Researcher: This site is mostly β-strand, with hydrophobic side chains lying among charged ones, so a binder has to satisfy backbone hydrogen bonds and cover greasy surface without stranding a charge. The target is an S-type phycobiliprotein lyase from unclassified Caudoviricetes.

Its sequence is: MKPVEMTTEFTVSEGEFGNQFVVEWTGQTEGTMELTLVGSHLHRSRDYFGDGAHGSDIEMIDDDTMVLRTEYDGMRVREEIRLLESDSCRLRQTIGIDTKTGKVRLVGQYYEERTP

The starting 74-residue minibinder is: MKLEDLRRFLFDNWTSPPLVAKELDDDDDDDFEVSEIKEIENLKGNKITLLVVVVVRTDDNDEPFDEVKLKIIK

Predicted complex (target, then binder):
């Protein structure tokens, strides 16, 4: 997993089901992902699932801060998202830790703005 | 988890320039600290000054993430 060093454009919208949504992105890479929310866990709707649990656990640590935790090919990734400015922007922090060594492998921080 | 919280935080369109993007290897130690002042221009053309502070500590605890803070000050 490589840090994102270029501006990414995200589009997140409803999927076919009420608990499903679609993430699309362009930038350093380009892709689309379908996710399904079950309880506090986001599952991939399309099953590439031979490769382990790539879903994320979600936690609200306060009214304006969401944490996503993902375990992924020997890395434990914590992503913290804080809404600001009447939800017009957000701070997103990504920290990835190697589960074997306990060392930090990935740091990403992004000031993200909502676009029309 | 409420679906409305998910919509509030994640939905719609976002532009995401990096402030910090770093891959660490054996050359970096277990403690990682960045403290930088960055100026950015938002979509309305206004300049915003951010103090980006990252403190990462790793130890034998199961909860090293609790010691990692992102702090941005306008």
């Amino acid at each position: 997993m490589k840090p994102v060093e270029m501006t990414t454009e995200f589009t997140v919208s409803e999927g076919e089901f009420g608990n499903q949504f679609v993430v699309e992105w362009t930038g350093q890479t380009e892709g689309t992902m379908e996710l399904t929310l079950v309880g506090s866990h986001l599952h991939r709707s399309r099953d590439y699932f031979g490769d382990g649990a790539h879903g994320s656990d979600i936690e609200m640590i306060d009214d304006d801060t969401m944490v996503l935790r993902t375990e992924y090919d020997g890395m434990r990734v914590r992503e913290e998202i804080r809404l600001l400015e009447s939800d017009s922007c957000r701070l997103r922090q990504t920290i990835g830790i190697d589960t074997k060594t306990g060392k930090v492998r990935l740091v990403g921080q992004y000031y993200e703005e909502r676009t029309p | 988890m409420k679906l409305e919280d998910l919509r509030r935080f994640l939905f719609d369109n976002w532009t995401s320039p990096p402030l910090v993007a770093k891959e660490l290897d054996d050359d970096d130690d277990d403690d990682f600290e960045v403290s930088e002042i960055k100026e950015i221009e938002n979509l309305k053309g206004n300049k915003i000054t951010l103090l980006v502070v990252v403190v990462v500590r790793t130890d034998d605890n199961d909860e090293p993430f609790d010691e990692v803070k992102l702090k941005i000050i306008k």

Modeller: All structures and effects on binding here are computed, not measured.

Researcher: In the binder, Pro17 touches target Thr7, and Leu24 lies against target Val104 and Arg105. What about Pro17 to Leu with Leu24 to Lys?

Modeller: Predicted binding is unchanged, so the starting design remains the current lead. Leu17 gains a backbone hydrogen bond to target Tyr111, while Lys24 keeps its backbone bond to Arg105 but stops packing against it. The effects may offset each other.

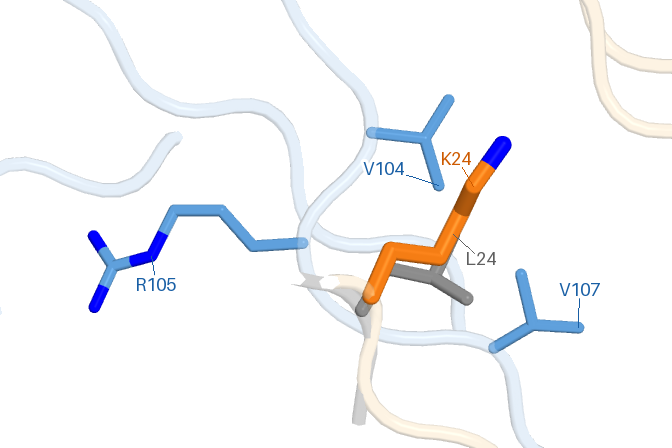
Leu24 to Lys beside target Val104 and Arg105, with the old side chain gray, the new one orange and target residues blue. The close-ups each come from a single predicted structure, whose polar contacts are dashed; only those that persist from model to model count as bonds in the text.

Researcher: Met1 to Gln with Phe9 to Tyr? Met1 touches target Leu37, Ser40, Ile58 and Met60; Phe9 nestles among target Met60, Met66, Ile81 and Leu83.

Modeller: The calculation shows no preference. Gln1 has no lasting contact, while Tyr9 keeps the ring's packing and hydrogen-bonds to the backbone of target Asp64. Neither is kept.

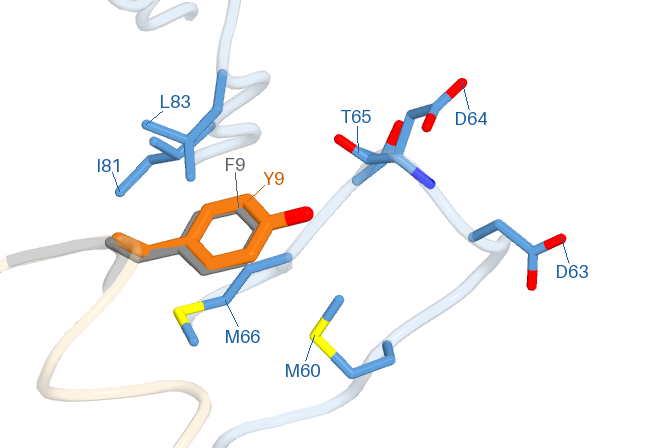
Phe9 to Tyr among target Met60, Asp64, Met66 and Leu83.

Researcher: Phe11 to Gln with Val52 to Glu? Phe11, in a loop, covers target Val12, Ser13, Glu14 and Phe21; Val52 grazes target Gln109.

Modeller: This mutant is predicted to impair binding. Gln11 loses all that packing and Glu52 finds no steady partner. Losing the aromatic cover is a plausible cause, though Glu52 may contribute.

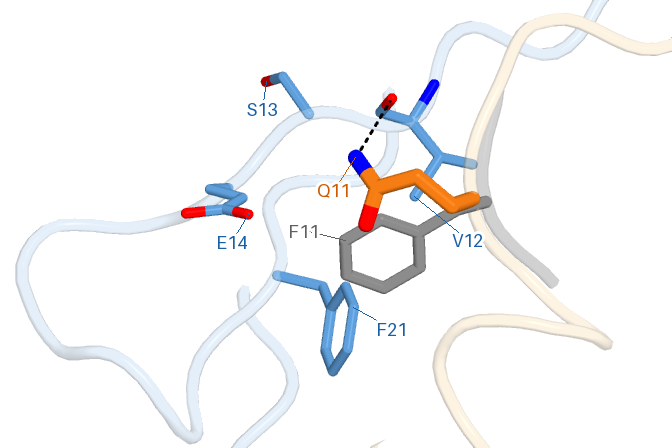
Phe11 to Gln near target Val12, Glu14 and Phe21.

Researcher: Leu10 to Glu alone? This helix residue only brushes target Val12, Ile81 and Arg90.

Modeller: Predicted binding is reduced, despite a new salt bridge to target Arg44. Stripping water from a carboxylate in partly hydrophobic surroundings probably costs more than the bridge repays.

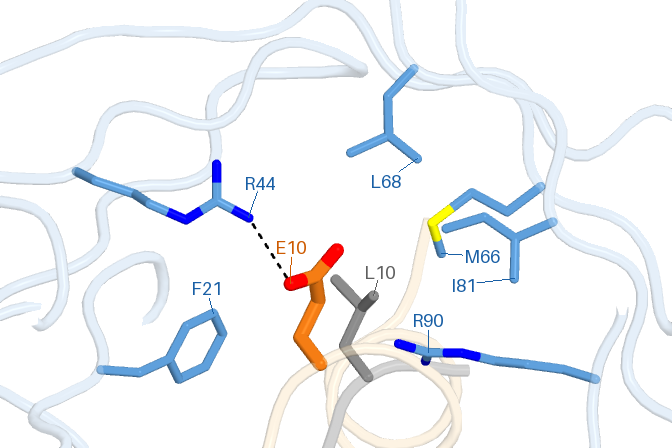
Leu10 to Glu near target Phe21, Arg44 and Ile81.

Researcher: Ala21 to Asp? It sits in the first strand, just reaching target Pro3, Val4, Val107 and Gly108.

Modeller: Predicted binding stays about the same, and Ala21 remains. Asp21 lies near the like charge of target Glu5, perhaps with enough solvent exposure to soften the repulsion.

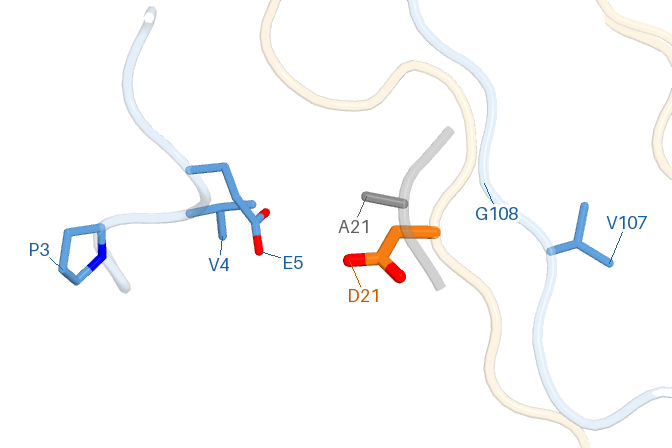
Ala21 to Asp near target Pro3 and Glu5.

Researcher: Binder Ile40 and Leu50, on neighboring strands, both rest against target Tyr111. What of Ile40 to Phe with Leu50 to Asp?

Modeller: The pair is strongly disfavored by the calculation. No reliable binding arrangement emerges, so the new contacts are unknown. Added bulk and charge could disrupt the patch around Tyr111, or the binder's own fold.

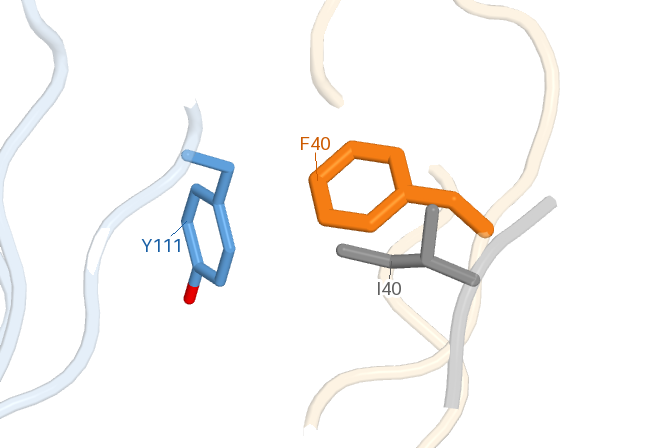
Ile40 to Phe beside target Tyr111, with the mutant overlaid on the earlier design's pose.

Researcher: Phe9 to Tyr again, in its hydrophobic pocket, now with Leu70 to Phe? Leu70, in the fourth strand, contacts target Leu91, Gln93 and Gln109.

Modeller: This is expected to be a weaker binder. Tyr9 largely keeps its packing; Phe70 gains target Arg92 but loses its packing and backbone hydrogen bond with Gln93. Since Tyr9 is tolerated in the earlier pairing, suspicion falls on the bulkier Phe70.

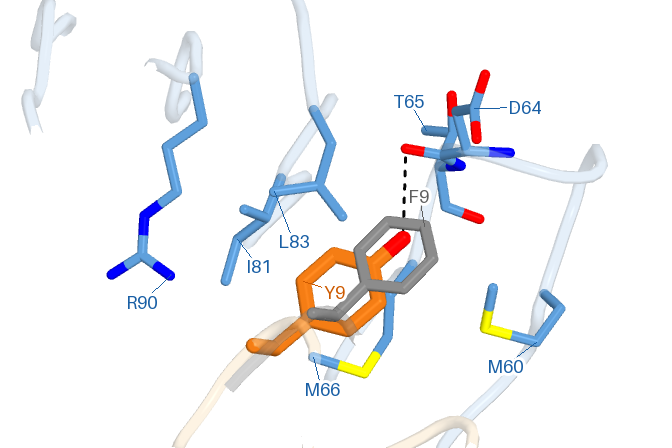
Phe9 to Tyr beside target Asp64, Thr65 and Met66.

Researcher: Trp14 to Tyr with Leu19 to Phe? In the first strand, Trp14 spans target Cys89, Arg90 and Glu112 through Arg114; Leu19 contacts target Gln109 through Tyr111.

Modeller: These are predicted to destabilize the complex. Tyr14 hydrogen-bonds to Arg90 but no longer covers Cys89, Glu113 or Arg114. Phe19 loses Tyr111 and its backbone pairing with Gln109. Either change could loosen the strand.

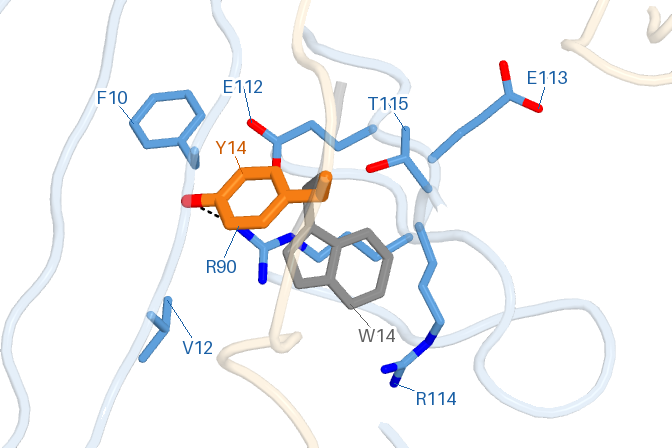
Trp14 to Tyr among target Phe10, Arg90 and Glu112.

Researcher: Asp12 to Glu with Ser16 to Val? Asp12 forms a salt bridge with target Arg114 and pairs with the backbone of target Val12. Ser16 pairs with target Thr8 and hydrogen-bonds to target Arg92 and Glu112.

Modeller: Predicted binding is reduced. Both new residues make only glancing contacts, and all those bonds disappear. This stretch seems to suit short polar side chains.

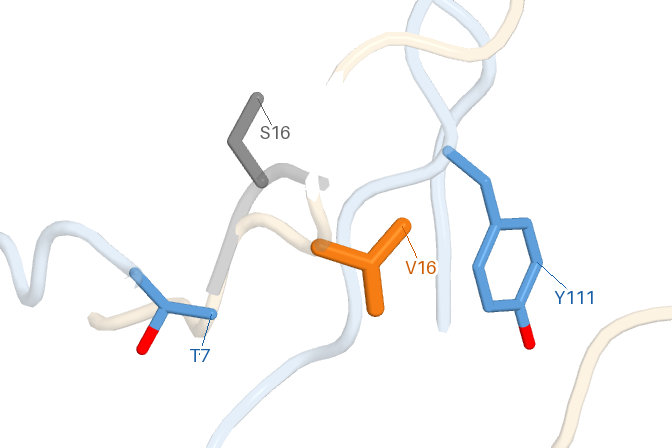
Ser16 to Val near target Thr7 and Tyr111, with the old binder overlaid on the new pose.

Researcher: Leu6 to Tyr with Val68 to Leu? Leu6, on the helix, meets target Phe21, Leu37 and Leu42; Val68, in the fourth strand, scarcely reaches target Gln93.

Modeller: The pair is predicted to improve binding, and this mutant becomes the current lead. Tyr6 trades Phe21 for target Ile58, and Leu68 settles against target Gln93 and Ile95. Larger side chains probably fill spare room, though neither can be credited alone.

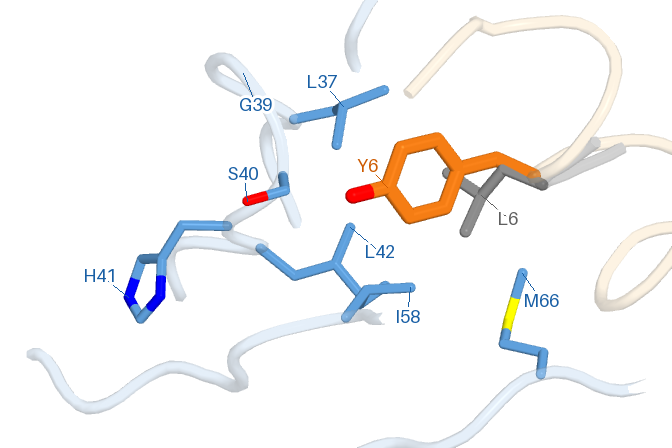
Leu6 to Tyr among target Leu37, Leu42 and Ile58.

Researcher: Phe9 to Met with Leu70 to Arg? Phe9 still sits by target Met66 and Leu83, and Leu70 by target Leu91 and Gln93.

Modeller: This is expected to be a much weaker binder. Both replacements keep the same packing partners, and Arg70 hydrogen-bonds to Gln93, so those contacts do not explain the drop. Losing a rigid ring or placing charge beside Leu91 might.

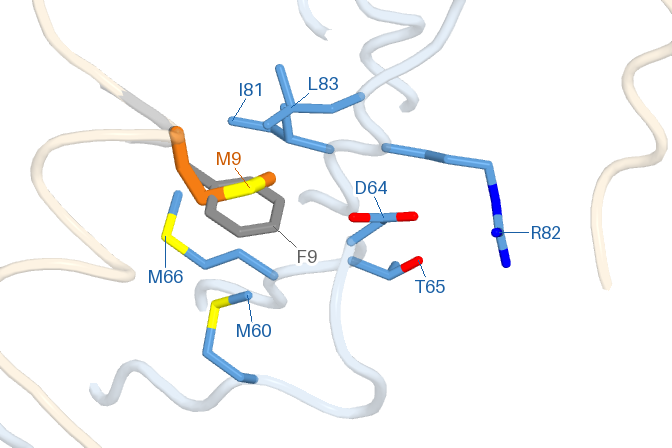
Phe9 to Met among target Met60, Met66 and Leu83.

Researcher: Val54 to Leu with Lys69 to Gly? Val54, in the third strand, touches target Val107 and Gln109; Lys69 skims target Gln93 and Gln109.

Modeller: The calculation disfavors them. Leu54 exchanges Gln109 for Gln93, and binder Val53 loses its backbone hydrogen bond to Gln109. Flexible glycine may also weaken the fourth strand.

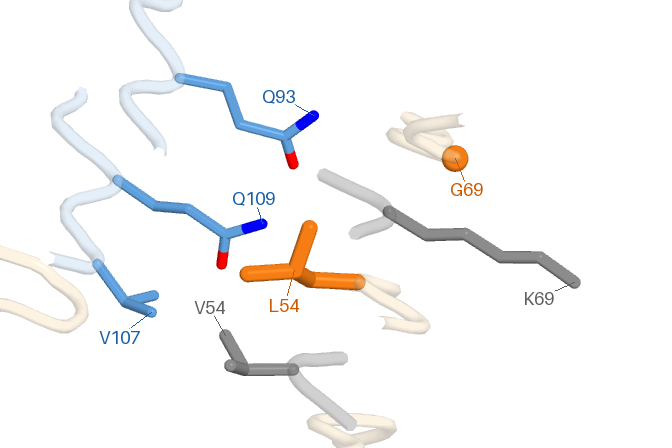
Val54 to Leu and Lys69 to Gly near target Gln93, Val107 and Gln109.

Researcher: Thr15 to Arg with Asp26 to Pro? Thr15 hydrogen-bonds to target Glu9 and pairs with the backbone of target Glu113; Asp26, in a loop, grazes target Lys103.

Modeller: They are predicted to stabilize the complex, and both join the current lead. Arg15 keeps the backbone pairing, forms a salt bridge with Glu9 and touches target Thr7. Pro26 leans on target Arg105. Charge pairing and a stiffer loop may both help.

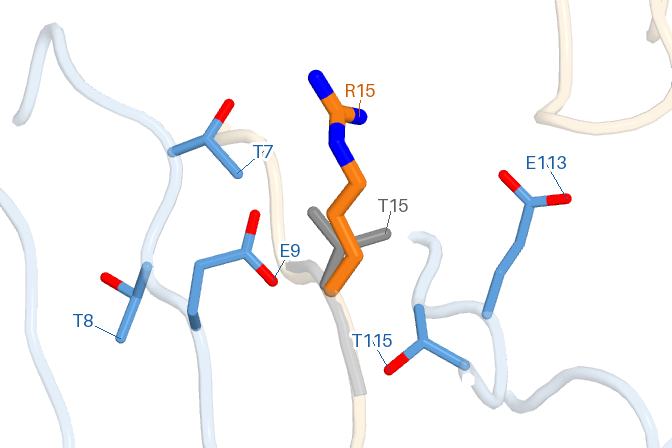
Thr15 to Arg near target Thr7, Glu9 and Glu113.

Researcher: Asp12 to Gly with Lys22 to Ile? Asp12 still bridges to target Arg114, and Lys22 pairs with the backbone of target Val107.

Modeller: Predicted binding is reduced. Both backbone pairings survive and Ile22 reaches target Met1, but Gly12 loses Arg114. That echoes the Glu12 mutant and suggests the salt bridge matters.

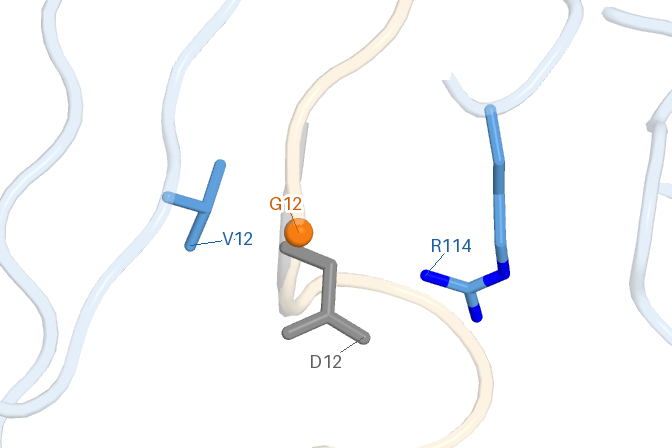
Asp12 to Gly beside target Val12 and Arg114.

Researcher: Ser16 to Glu with Ile72 to Thr? Ser16 fits against target Thr8, Phe10 and Glu112; Ile72 touches target Leu84.

Modeller: This mutant is predicted to impair binding. The binder shifts, with Glu16 bonding instead to target Thr7 and the backbone of target Tyr111, while Thr72 loses Leu84. Repulsion from Glu112 could drive the shift.

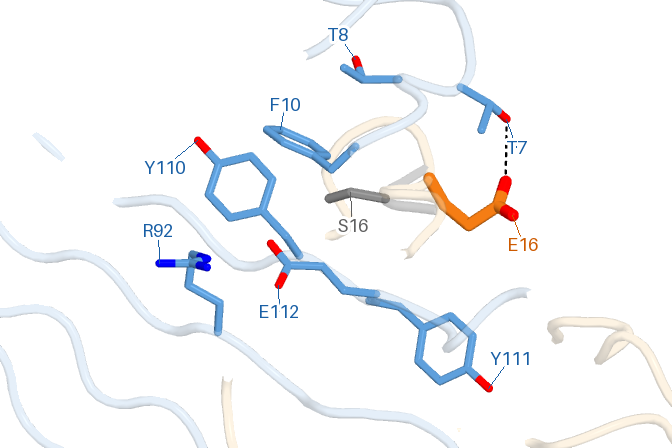
Ser16 to Glu near target Thr7, Tyr111 and Glu112.

Researcher: Met1 to Lys with Ser16 to Thr? Binder Met1 now touches only target Met60, and Ser16 hydrogen-bonds to target Glu112.

Modeller: Predicted binding is sharply reduced. Lys1 has no stable contact; Thr16 keeps serine's hydrogen bonds and adds packing against target Tyr110. The contacts hardly explain so large a drop. The earlier Gln1 mutant also detaches there without penalty, so lysine's charge or crowding by threonine's methyl may be responsible.

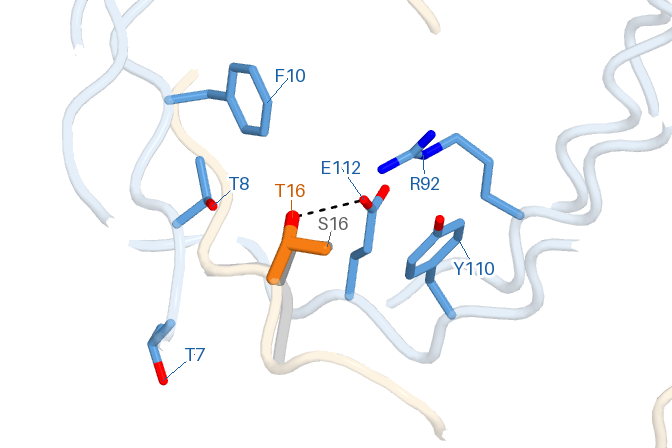
Ser16 to Thr among target Phe10, Tyr110 and Glu112.

Researcher: Pro17 to Val alone? The proline, in the first strand, still touches target Thr7.

Modeller: Predicted binding is improved, and Val17 enters the current lead. It makes a backbone hydrogen bond with target Tyr111, plausibly using the amide hydrogen that proline lacks. Leu17 makes that bond too without a net gain, so either valine's strand preference matters or the accompanying Lys24 masks a benefit.

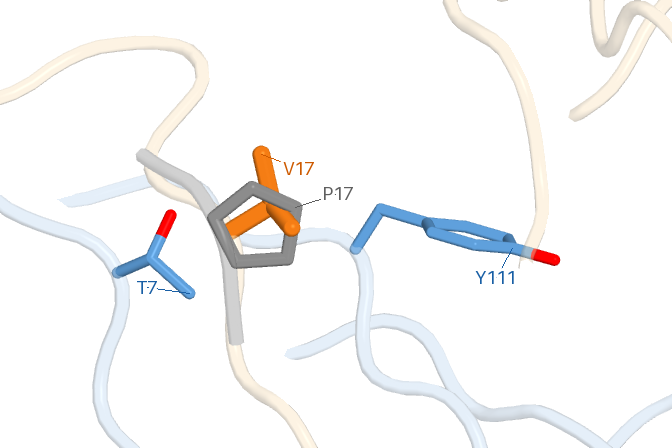
Pro17 to Val near target Thr7 and Tyr111.

Researcher: Leu3 to Glu with Ala21 to Gln? Leu3 contacts target Asn19 and Leu37; Ala21 now rests on target Pro3 and Glu5.

Modeller: Predicted binding is essentially unchanged, so neither is kept. Glu3 only skims Leu37, while Gln21 hydrogen-bonds to target Gln28 and Tyr110, possibly compensating.

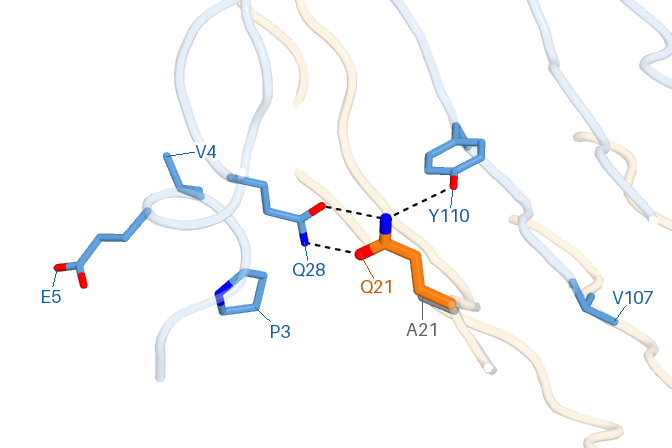
Ala21 to Gln near target Gln28 and Tyr110.

Researcher: Arg8 to Leu with Asn13 to Ser? Arg8, on the helix, forms salt bridges with target Asp64 and Asp87; Asn13 contacts target Thr11, Val12, Thr115 and Pro116.

Modeller: The pair is disfavored by the calculation. Leu8 retains only a contact with target Leu83, and Ser13 loses the hydrogen bond to Pro116. Abandoning the acidic patch is a likely cost.

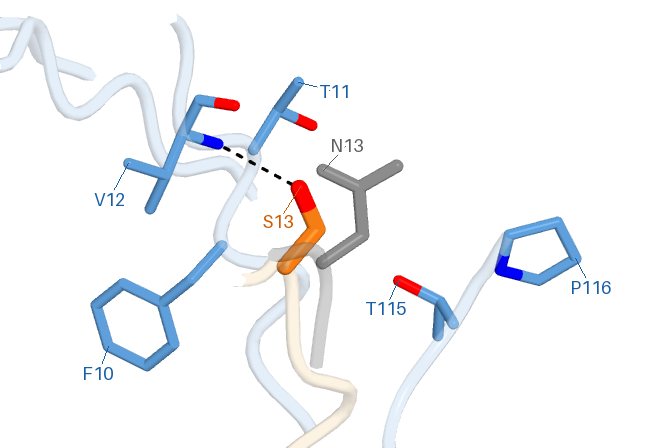
Asn13 to Ser near target Thr11, Thr115 and Pro116.

Researcher: Which design is best overall?

Modeller: The one carrying Leu6 to Tyr, Thr15 to Arg, Pro17 to Val, Asp26 to Pro and Val68 to Leu. It is expected to be a much stronger binder than the start, and its interface is confidently predicted.

Its sequence is: MKLEDYRRFLFDNWRSVPLVAKELDPDDDDDFEVSEIKEIENLKGNKITLLVVVVVRTDDNDEPFDELKLKIIK

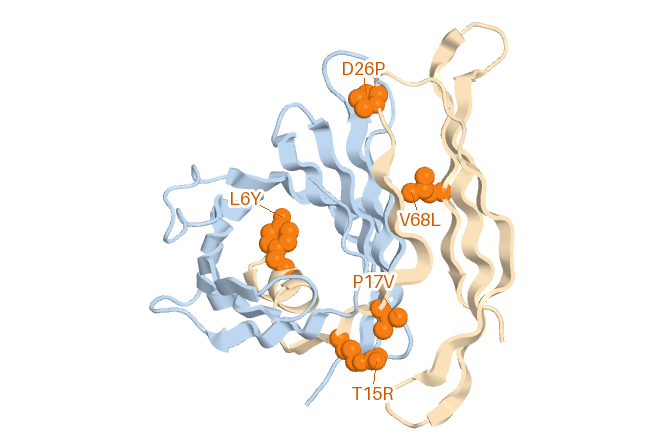
The final complex, with the target pale blue, the binder pale orange and side chains that differ from the start as orange spheres.

Researcher: What does this target want from a binder?

Modeller: The predictions favor a long strand, binder positions 13 to 24, paired with the target's backbone. It suits a broad aromatic at 14, arginine at 15 facing target Glu9, a small serine at 16 and valine at 17.

They also favor aromatics at binder positions 6, 9 and 11, leucine at 10, and aliphatic side chains at 40, 54, 68 and 70 against the target's sheet. Charges do best when matched: binder Arg8 with target Asp64 and Asp87, and binder Asp12 with target Arg114.

They argue against enlarging binder position 16, shrinking Trp14, adding bulk at 70, or putting charge at 10, 50 or 70. Most replacements come in pairs, so among these preferences only those at 10 and 17 rest on isolated changes.